User: The target is a DUF6894 domain-containing protein from an unclassified Rhizobium.

Target sequence: MARYFFHIREDDQIEEDLEGIDLPNLAAVQEEALQAAREIVAELVVQGEQIGKKRFEIVDENGDIIAVYPISAVVK

Starting nanobody, numbered sequentially along the chain: EVQLVESGGGLVQPGGSLRLSCAASGGTGRIYSMGWFRQAPGKEREFVAAIRWSSGYTAYADSVKGRFTISADNSKNTAYLQMNSLKPEDTAVYYCAKRVILSNRDWGQGTLVTVSS

This is the structural model for those sequences.
Amino acid sequence: MARYFFHIREDDQIEEDLEGIDLPNLAAVQEEALQAAREIVAELVVQGEQIGKKRFEIVDENGDIIAVYPISAVVK
Amino acid sequence: EVQLVESGGGLVQPGGSLRLSCAASGGTGRIYSMGWFRQAPGKEREFVAAIRWSSGYTAYADSVKGRFTISADNSKNTAYLQMNSLKPEDTAVYYCAKRVILSNRDWGQGTLVTVSS
Repeated sequence: MARYFFHIREDDQIEEDLEGIDLPNLAAVQEEALQAAREIVAELVVQGEQIGKKRFEIVDENGDIIAVYPISAVVK
Repeated sequence: EVQLVESGGGLVQPGGSLRLSCAASGGTGRIYSMGWFRQAPGKEREFVAAIRWSSGYTAYADSVKGRFTISADNSKNTAYLQMNSLKPEDTAVYYCAKRVILSNRDWGQGTLVTVSS
């Protein structure tokens, strides 16, 4: 188990994840990122907002970016 | 409009237990996560615990791990924080937080927890 922070970046703006999430391995990180992106896209559609260039920047407890996933990737 | 109704704070002796509740009502957005932050006098608000609503994965600050347990009742849009083995350093105002989209966080009014002998 390690804690990972799922920040959302779009251009020079960042929404910081102040909570993090404890996950057992990198496969769980990828699975959670996919699920979270689907939820975010669904909510953006309901609100009439565009997905834009939003992406997850997933950071470990040391502050290192360990993965980046475009949120739009779940549409295709 | 979103409302967060917090309850369960109070005065307790060291080693005691309290259970906080936070019920979310109103609003049309899907809950991404719910959790608690706390702020002691003269300190910055700090993360305590959170639960990812759909997956059930949790996160805890190191200072509370093993003593606090967060849980959720999704059918009631309610999160619970069970606080055991309370210490004087846990004294703070505890704020419930709800996230819908990651850029949008709603806060409760806060509930005071005092741990004093």

All structures and binding effects here are computed predictions, not experimental findings.

The first variant makes two replacements in the binder's CDR2, Tyr57→Asn and Thr58→Lys. Tyr57 rests against target Ile21 and Leu23, while Thr58 pairs backbone to backbone with target Asp22. What happens?

Model: The pair is predicted to be beneficial and becomes the incumbent. Those contacts persist, and Asn57 adds a hydrogen bond to target Glu32. Its amide may suit this boundary between hydrophobic and acidic residues, though Lys58 could also contribute.

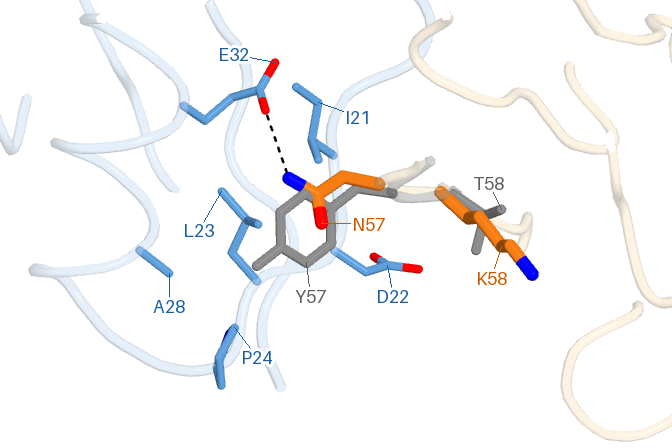
Tyr57→Asn and Thr58→Lys near target Ile21, Asp22, Leu23 and Glu32, with old side chains gray, new ones orange and target residues blue. These views use one predicted model apiece and draw its polar contacts as dashes; the discussion ignores those that don't recur across predictions.

User: What about Tyr32→Gly in CDR1 with Lys58→Ser? Tyr32 touches target Ala36, and Lys58 holds the backbone pairing with Asp22.

Model: This variant underperforms badly in silico, and no reliable binding arrangement emerges. Removing the ring may cost support against the target's helix, but either replacement could be responsible.

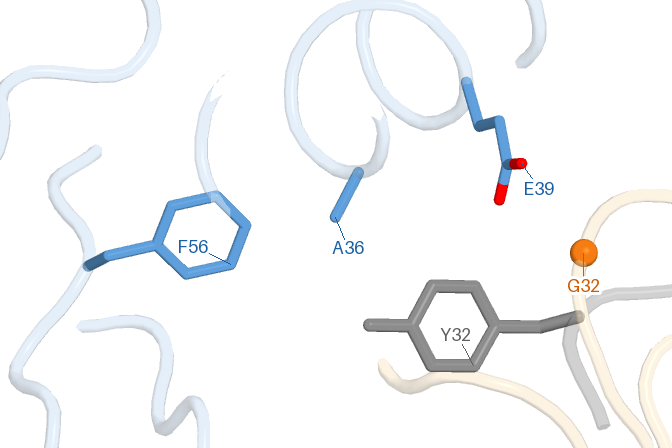
Tyr32→Gly beside target Ala36, Glu39 and Phe56.

User: And Ser55→Tyr in CDR2 with Ile101→Val in CDR3? Ser55 hydrogen-bonds to target Glu32, and Ile101 lies against target Glu39, Ile40 and Glu43.

Model: They are predicted to be very damaging, leaving the binder's placement uncertain. Tyrosine may crowd a small polar site, or valine may cover too little of the helix.

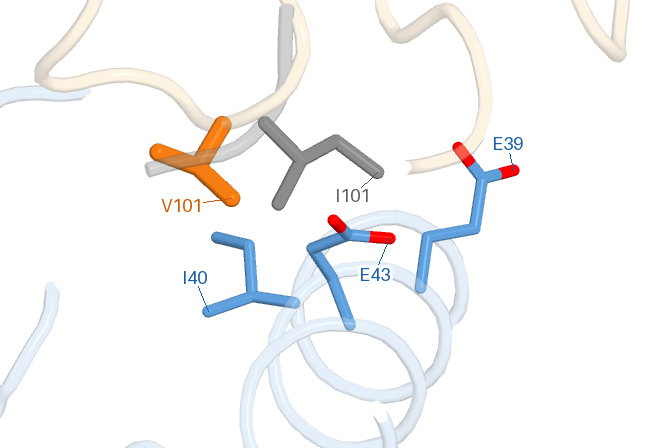
Ile101→Val beside target Glu39, Ile40 and Glu43.

User: Binder Arg105, in CDR3, forms a salt bridge with target Glu19. How does Arg105→Tyr fare?

Model: It is predicted to boost binding and joins the incumbent. Tyr105 lies against target Leu18 and Glu19 and hydrogen-bonds to Leu18's backbone, while binder Leu102 gains contact with target Ile40. A ring that both covers the loop and bonds to it apparently outweighs the charge pair.

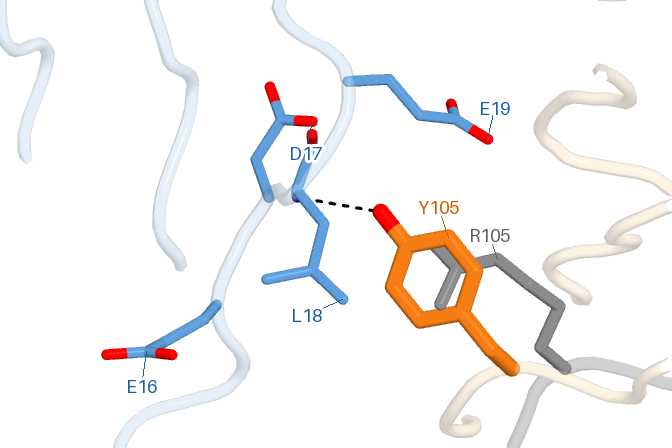
Arg105→Tyr beside target Glu16, Asp17, Leu18 and Glu19.

User: Consider Arg52→Thr in CDR2 with Leu102→Thr in CDR3. Arg52 touches target Ile21 and forms salt bridges with Glu32 and Glu39; Leu102 meets target Ile40, Glu43 and Leu44.

Model: The variant is far inferior by the score. Thr52 keeps only Ile21, and Thr102 touches target Ile8 instead. Both charge pairing and hydrophobic contact with the helix disappear, and either loss could explain the drop.

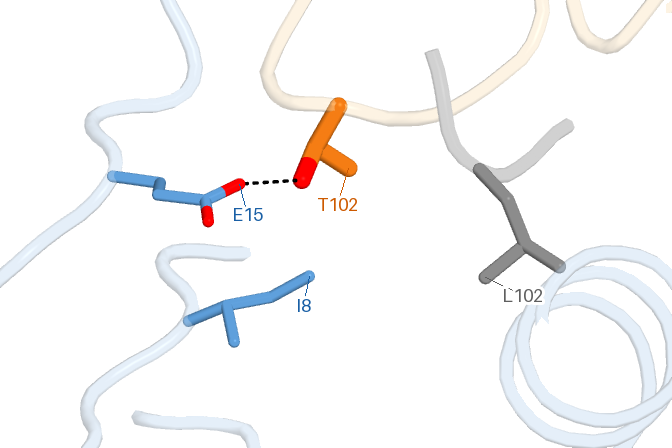
Leu102→Thr near target Ile8 and Glu15, with the old binder overlaid on the new pose.

User: What does Ala59→Gly do? This CDR2 alanine touches target Arg3 and Ile21.

Model: It is predicted to be neutral, and the incumbent keeps alanine. Gly59 only grazes target Gly20, Ile21 and Asp22, so the methyl group seems to add little.

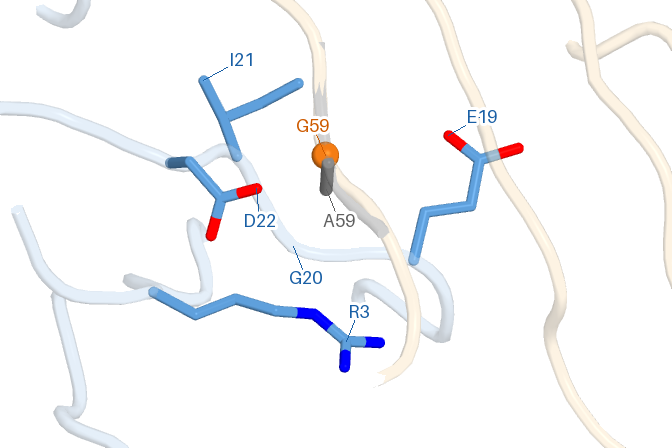
Ala59→Gly near target Arg3, Glu19, Gly20, Ile21 and Asp22.

User: How about Ser103→Gly with Asn104→Gly in CDR3? Ser103 brushes target Glu15, and Asn104 has no consistent target contact.

Model: This variant outperforms the incumbent in silico and replaces it. Contacts at both positions are unchanged and do not explain the gain. Glycines may let the loop turn with less strain.

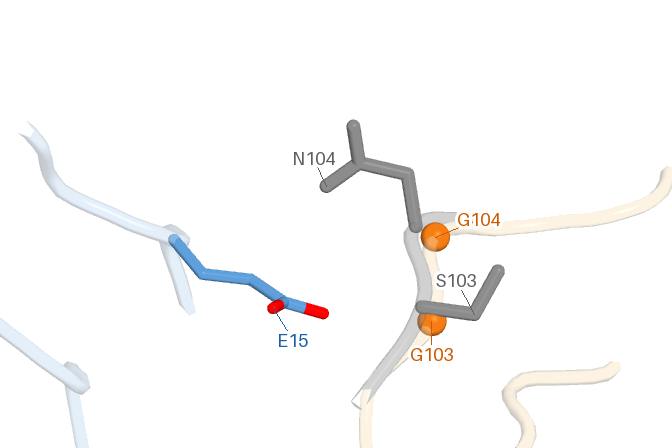
Ser103→Gly and Asn104→Gly near target Glu15.

User: Take Ala50→Met in CDR2 with Gly103→Phe. Ala50 sits against target Glu19, and Gly103 skims Glu15.

Model: Together they are predicted to diminish binding sharply. Met50 still touches Glu19, and Phe103 reaches target Glu43 and Gln47. Binder Ile101 trades target Glu39 for Ile8, and Leu102 trades Glu43 for a backbone hydrogen bond to Glu15. Added bulk at either position may displace CDR3.

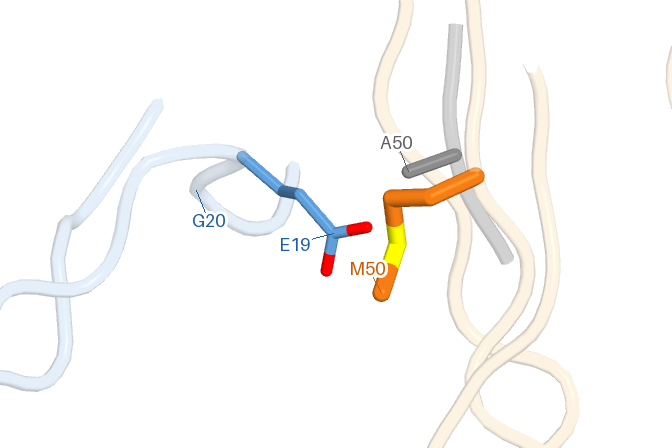
Ala50→Met beside target Glu19 and Gly20.

User: What of Ser33→Val in CDR1 with Asn57→His? Ser33 hydrogen-bonds to target Glu19; Asn57 touches target Ile21 and Leu23 and bonds to Glu32.

Model: The combination is predicted to be strongly deleterious. His57 preserves asparagine's contacts, but Val33 touches Glu19 without a hydrogen bond. Amid other shifts, binder Lys65 loses its salt bridge to target Asp22. The missing serine hydroxyl is a plausible cause, though it is not isolated.

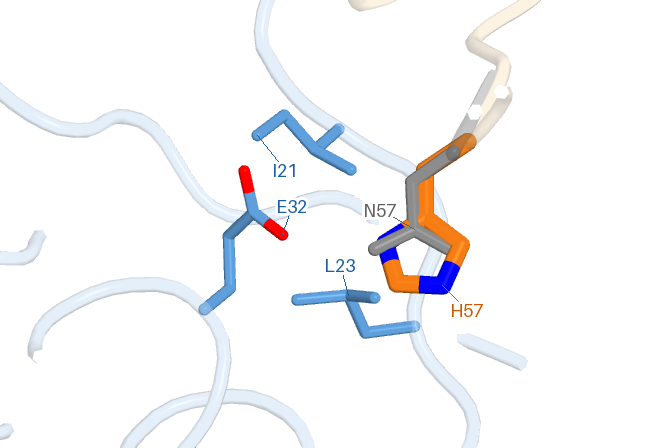
Asn57→His beside target Ile21, Leu23 and Glu32.

User: And Ser33→Ile with Asn57→Thr, starting from those same contacts?

Model: They underperform severely in silico, with no dependable pose. Isoleucine cannot hydrogen-bond to target Glu19 through its side chain, and threonine may be too short to reach Glu32.

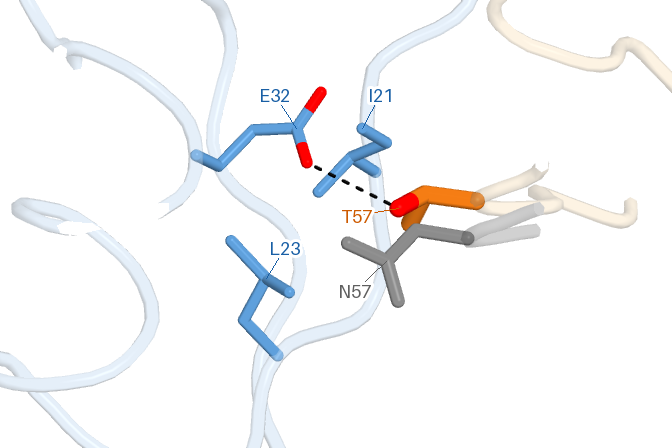
Asn57→Thr beside target Ile21, Leu23 and Glu32.

User: Suppose CDR1 takes Tyr32→Trp and Ser33→Tyr, where the current residues touch target Ala36 and bond to Glu19, respectively.

Model: That is far inferior by the score. Trp32 meets target Ile8 and Ile40 and hydrogen-bonds to Glu39, while Tyr33 rests on Glu19 and Ile21. However, position 33 loses its hydrogen bond, and binder Ser55 loses its bond to target Glu32. The larger rings may force a poorer fit.

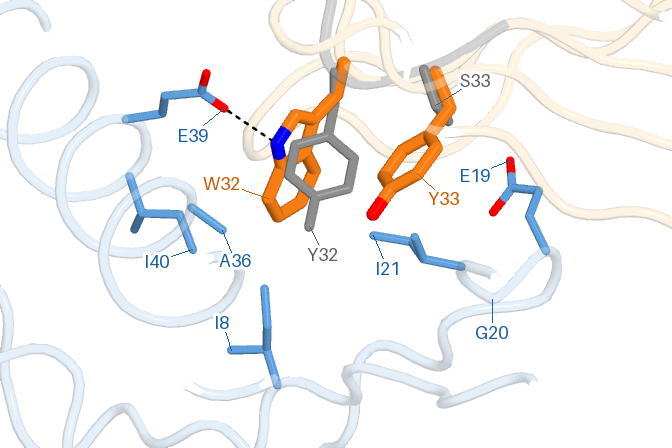
Tyr32→Trp and Ser33→Tyr near target Ile8, Glu19, Ile21, Ala36, Glu39 and Ile40.

User: What follows from Gly35→Ser in CDR1 with Asn57→Tyr? Gly35 has no stable target contact, while Asn57 spans target Ile21, Leu23 and Glu32.

Model: The predicted damage is large. Ser35 gains a hydrogen bond to target Glu19, but Tyr57 touches its three neighbours without bonding to Glu32. Binder Tyr32 and Lys65 also lose target Ala36 and Asp22, respectively. Crowding near Glu19 or the lost Glu32 bond may be responsible.

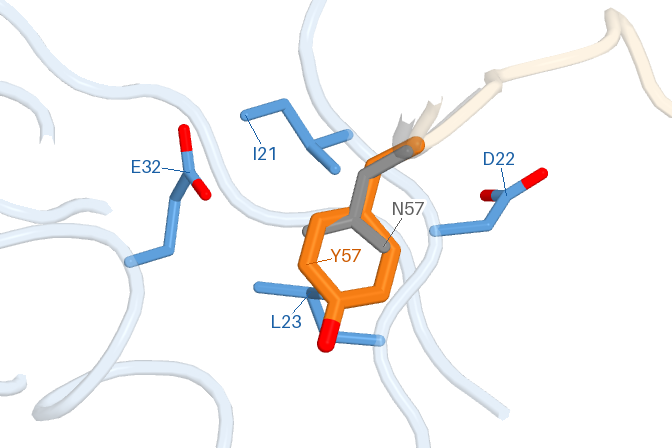
Asn57→Tyr beside target Ile21, Asp22, Leu23 and Glu32.

User: Binder Trp53, in CDR2, makes no steady contact with the target. What about Trp53→Leu?

Model: It is predicted to diminish binding greatly. Leu53 makes no steady contact either, yet amid other shifts binder Lys65 loses target Asp22 and Leu102 loses Glu43. Tryptophan may brace the binder's own loops.

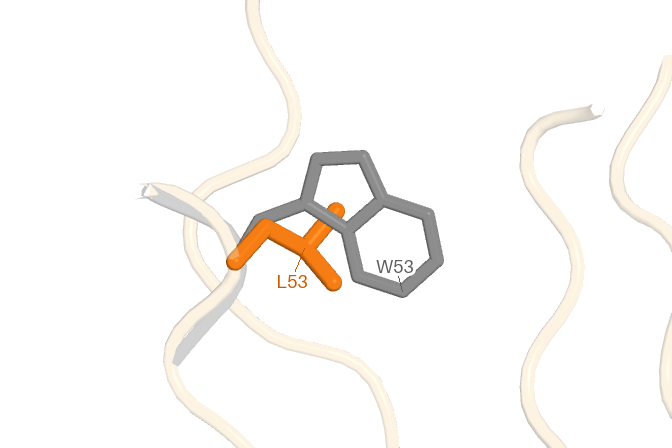
Trp53→Leu, with no target residue near enough to draw.

User: How do Tyr32→Gln and Gly103→Leu compare? Tyr32 contacts target Ala36, and Gly103 lightly touches Glu15.

Model: They underperform the incumbent in silico. Gln32 only grazes Glu15, and Leu103 finds no lasting partner. Binder Arg52 loses its salt bridge to target Glu39, and Leu102 loses Ile40, suggesting a looser hold on the helix.

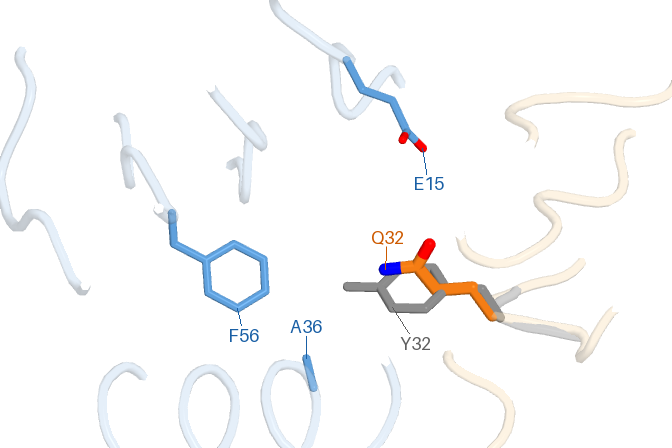
Tyr32→Gln near target Glu15, Ala36 and Phe56.

User: And Ser55→Pro, at the binder serine that bonds to target Glu32?

Model: This replacement is predicted to be highly deleterious. Pro55 just brushes target Gln35, and neighbouring binder Ser54 loses its hydrogen bonds to Gln35 and Glu39. Proline has no hydrogen-bond donor and probably distorts the turn.

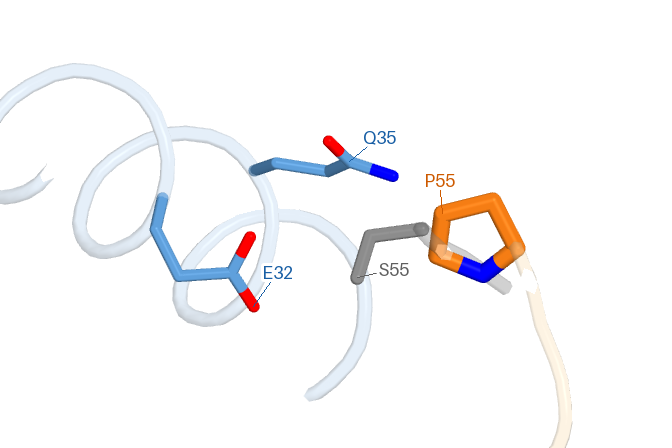
Ser55→Pro beside target Glu32 and Gln35.

User: Binder Ser54 hydrogen-bonds to target Gln35 and Glu39. What does Ser54→Thr do?

Model: It is predicted to be tolerated, with no clear gain, so serine stays. Thr54 loses the Gln35 bond but keeps the one to Glu39 and nestles against that residue. Retaining a hydroxyl seems sufficient.

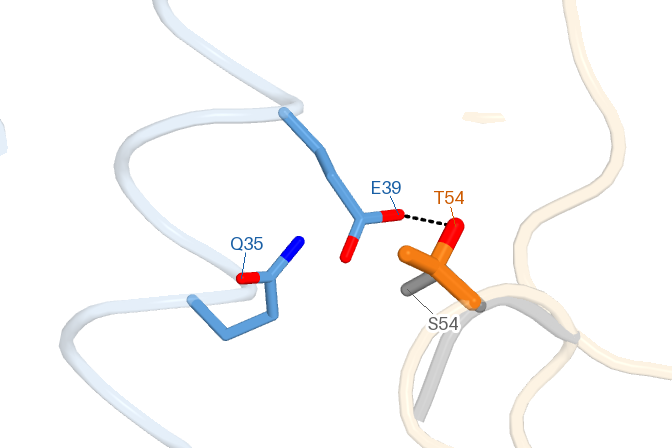
Ser54→Thr beside target Gln35 and Glu39.

User: Which design is best overall?

Model: The incumbent carrying Tyr57→Asn, Thr58→Lys, Ser103→Gly, Asn104→Gly and Arg105→Tyr is far superior to the start by the score, with a confidently predicted interface.

Its sequence is: EVQLVESGGGLVQPGGSLRLSCAASGGTGRIYSMGWFRQAPGKEREFVAAIRWSSGNKAYADSVKGRFTISADNSKNTAYLQMNSLKPEDTAVYYCAKRVILGGYDWGQGTLVTVSS

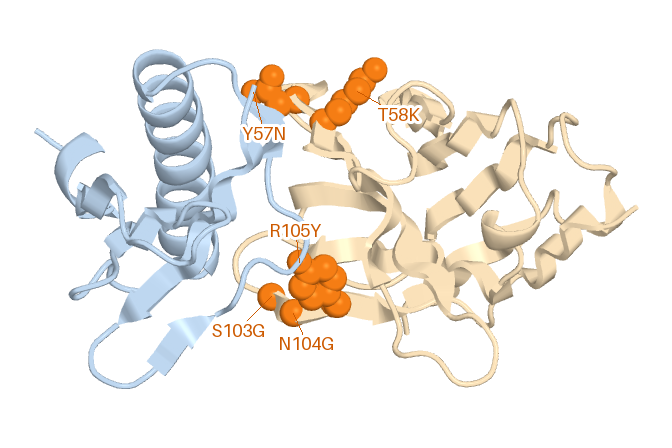
The final complex, with the target pale blue, the binder pale orange and side chains that differ from the start as orange spheres.

User: What does this target want from a binder?

Model: The predictions favor positive charge and compact hydrogen-bond donors facing its acidic surface. Binder Arg52, Ser54, Ser55 and Asn57 engage the helix at target Glu32, Gln35 and Glu39. Binder Arg99 pairs with target Glu15 and Asp17, while Lys65 and the backbone at position 58 hold target Asp22.

Around target Leu18 and Glu19, the models favor small residues at binder positions 33, 35 and 50, with a hydroxyl at 33, alongside aromatic Phe37, Phe47 and Tyr105. Binder Tyr32, Ile101 and Leu102 supply hydrophobic cover for target Ala36, Ile40 and Leu44. Trp53 and the glycines at 103 and 104 are favored too, perhaps for loop shape.

The predictions argue against proline at binder position 55 and leucine at 53. They also caution against bulk at 33, 50, 55 or 103 and shorter side chains at 52, 101 or 102, although that evidence comes only from paired replacements.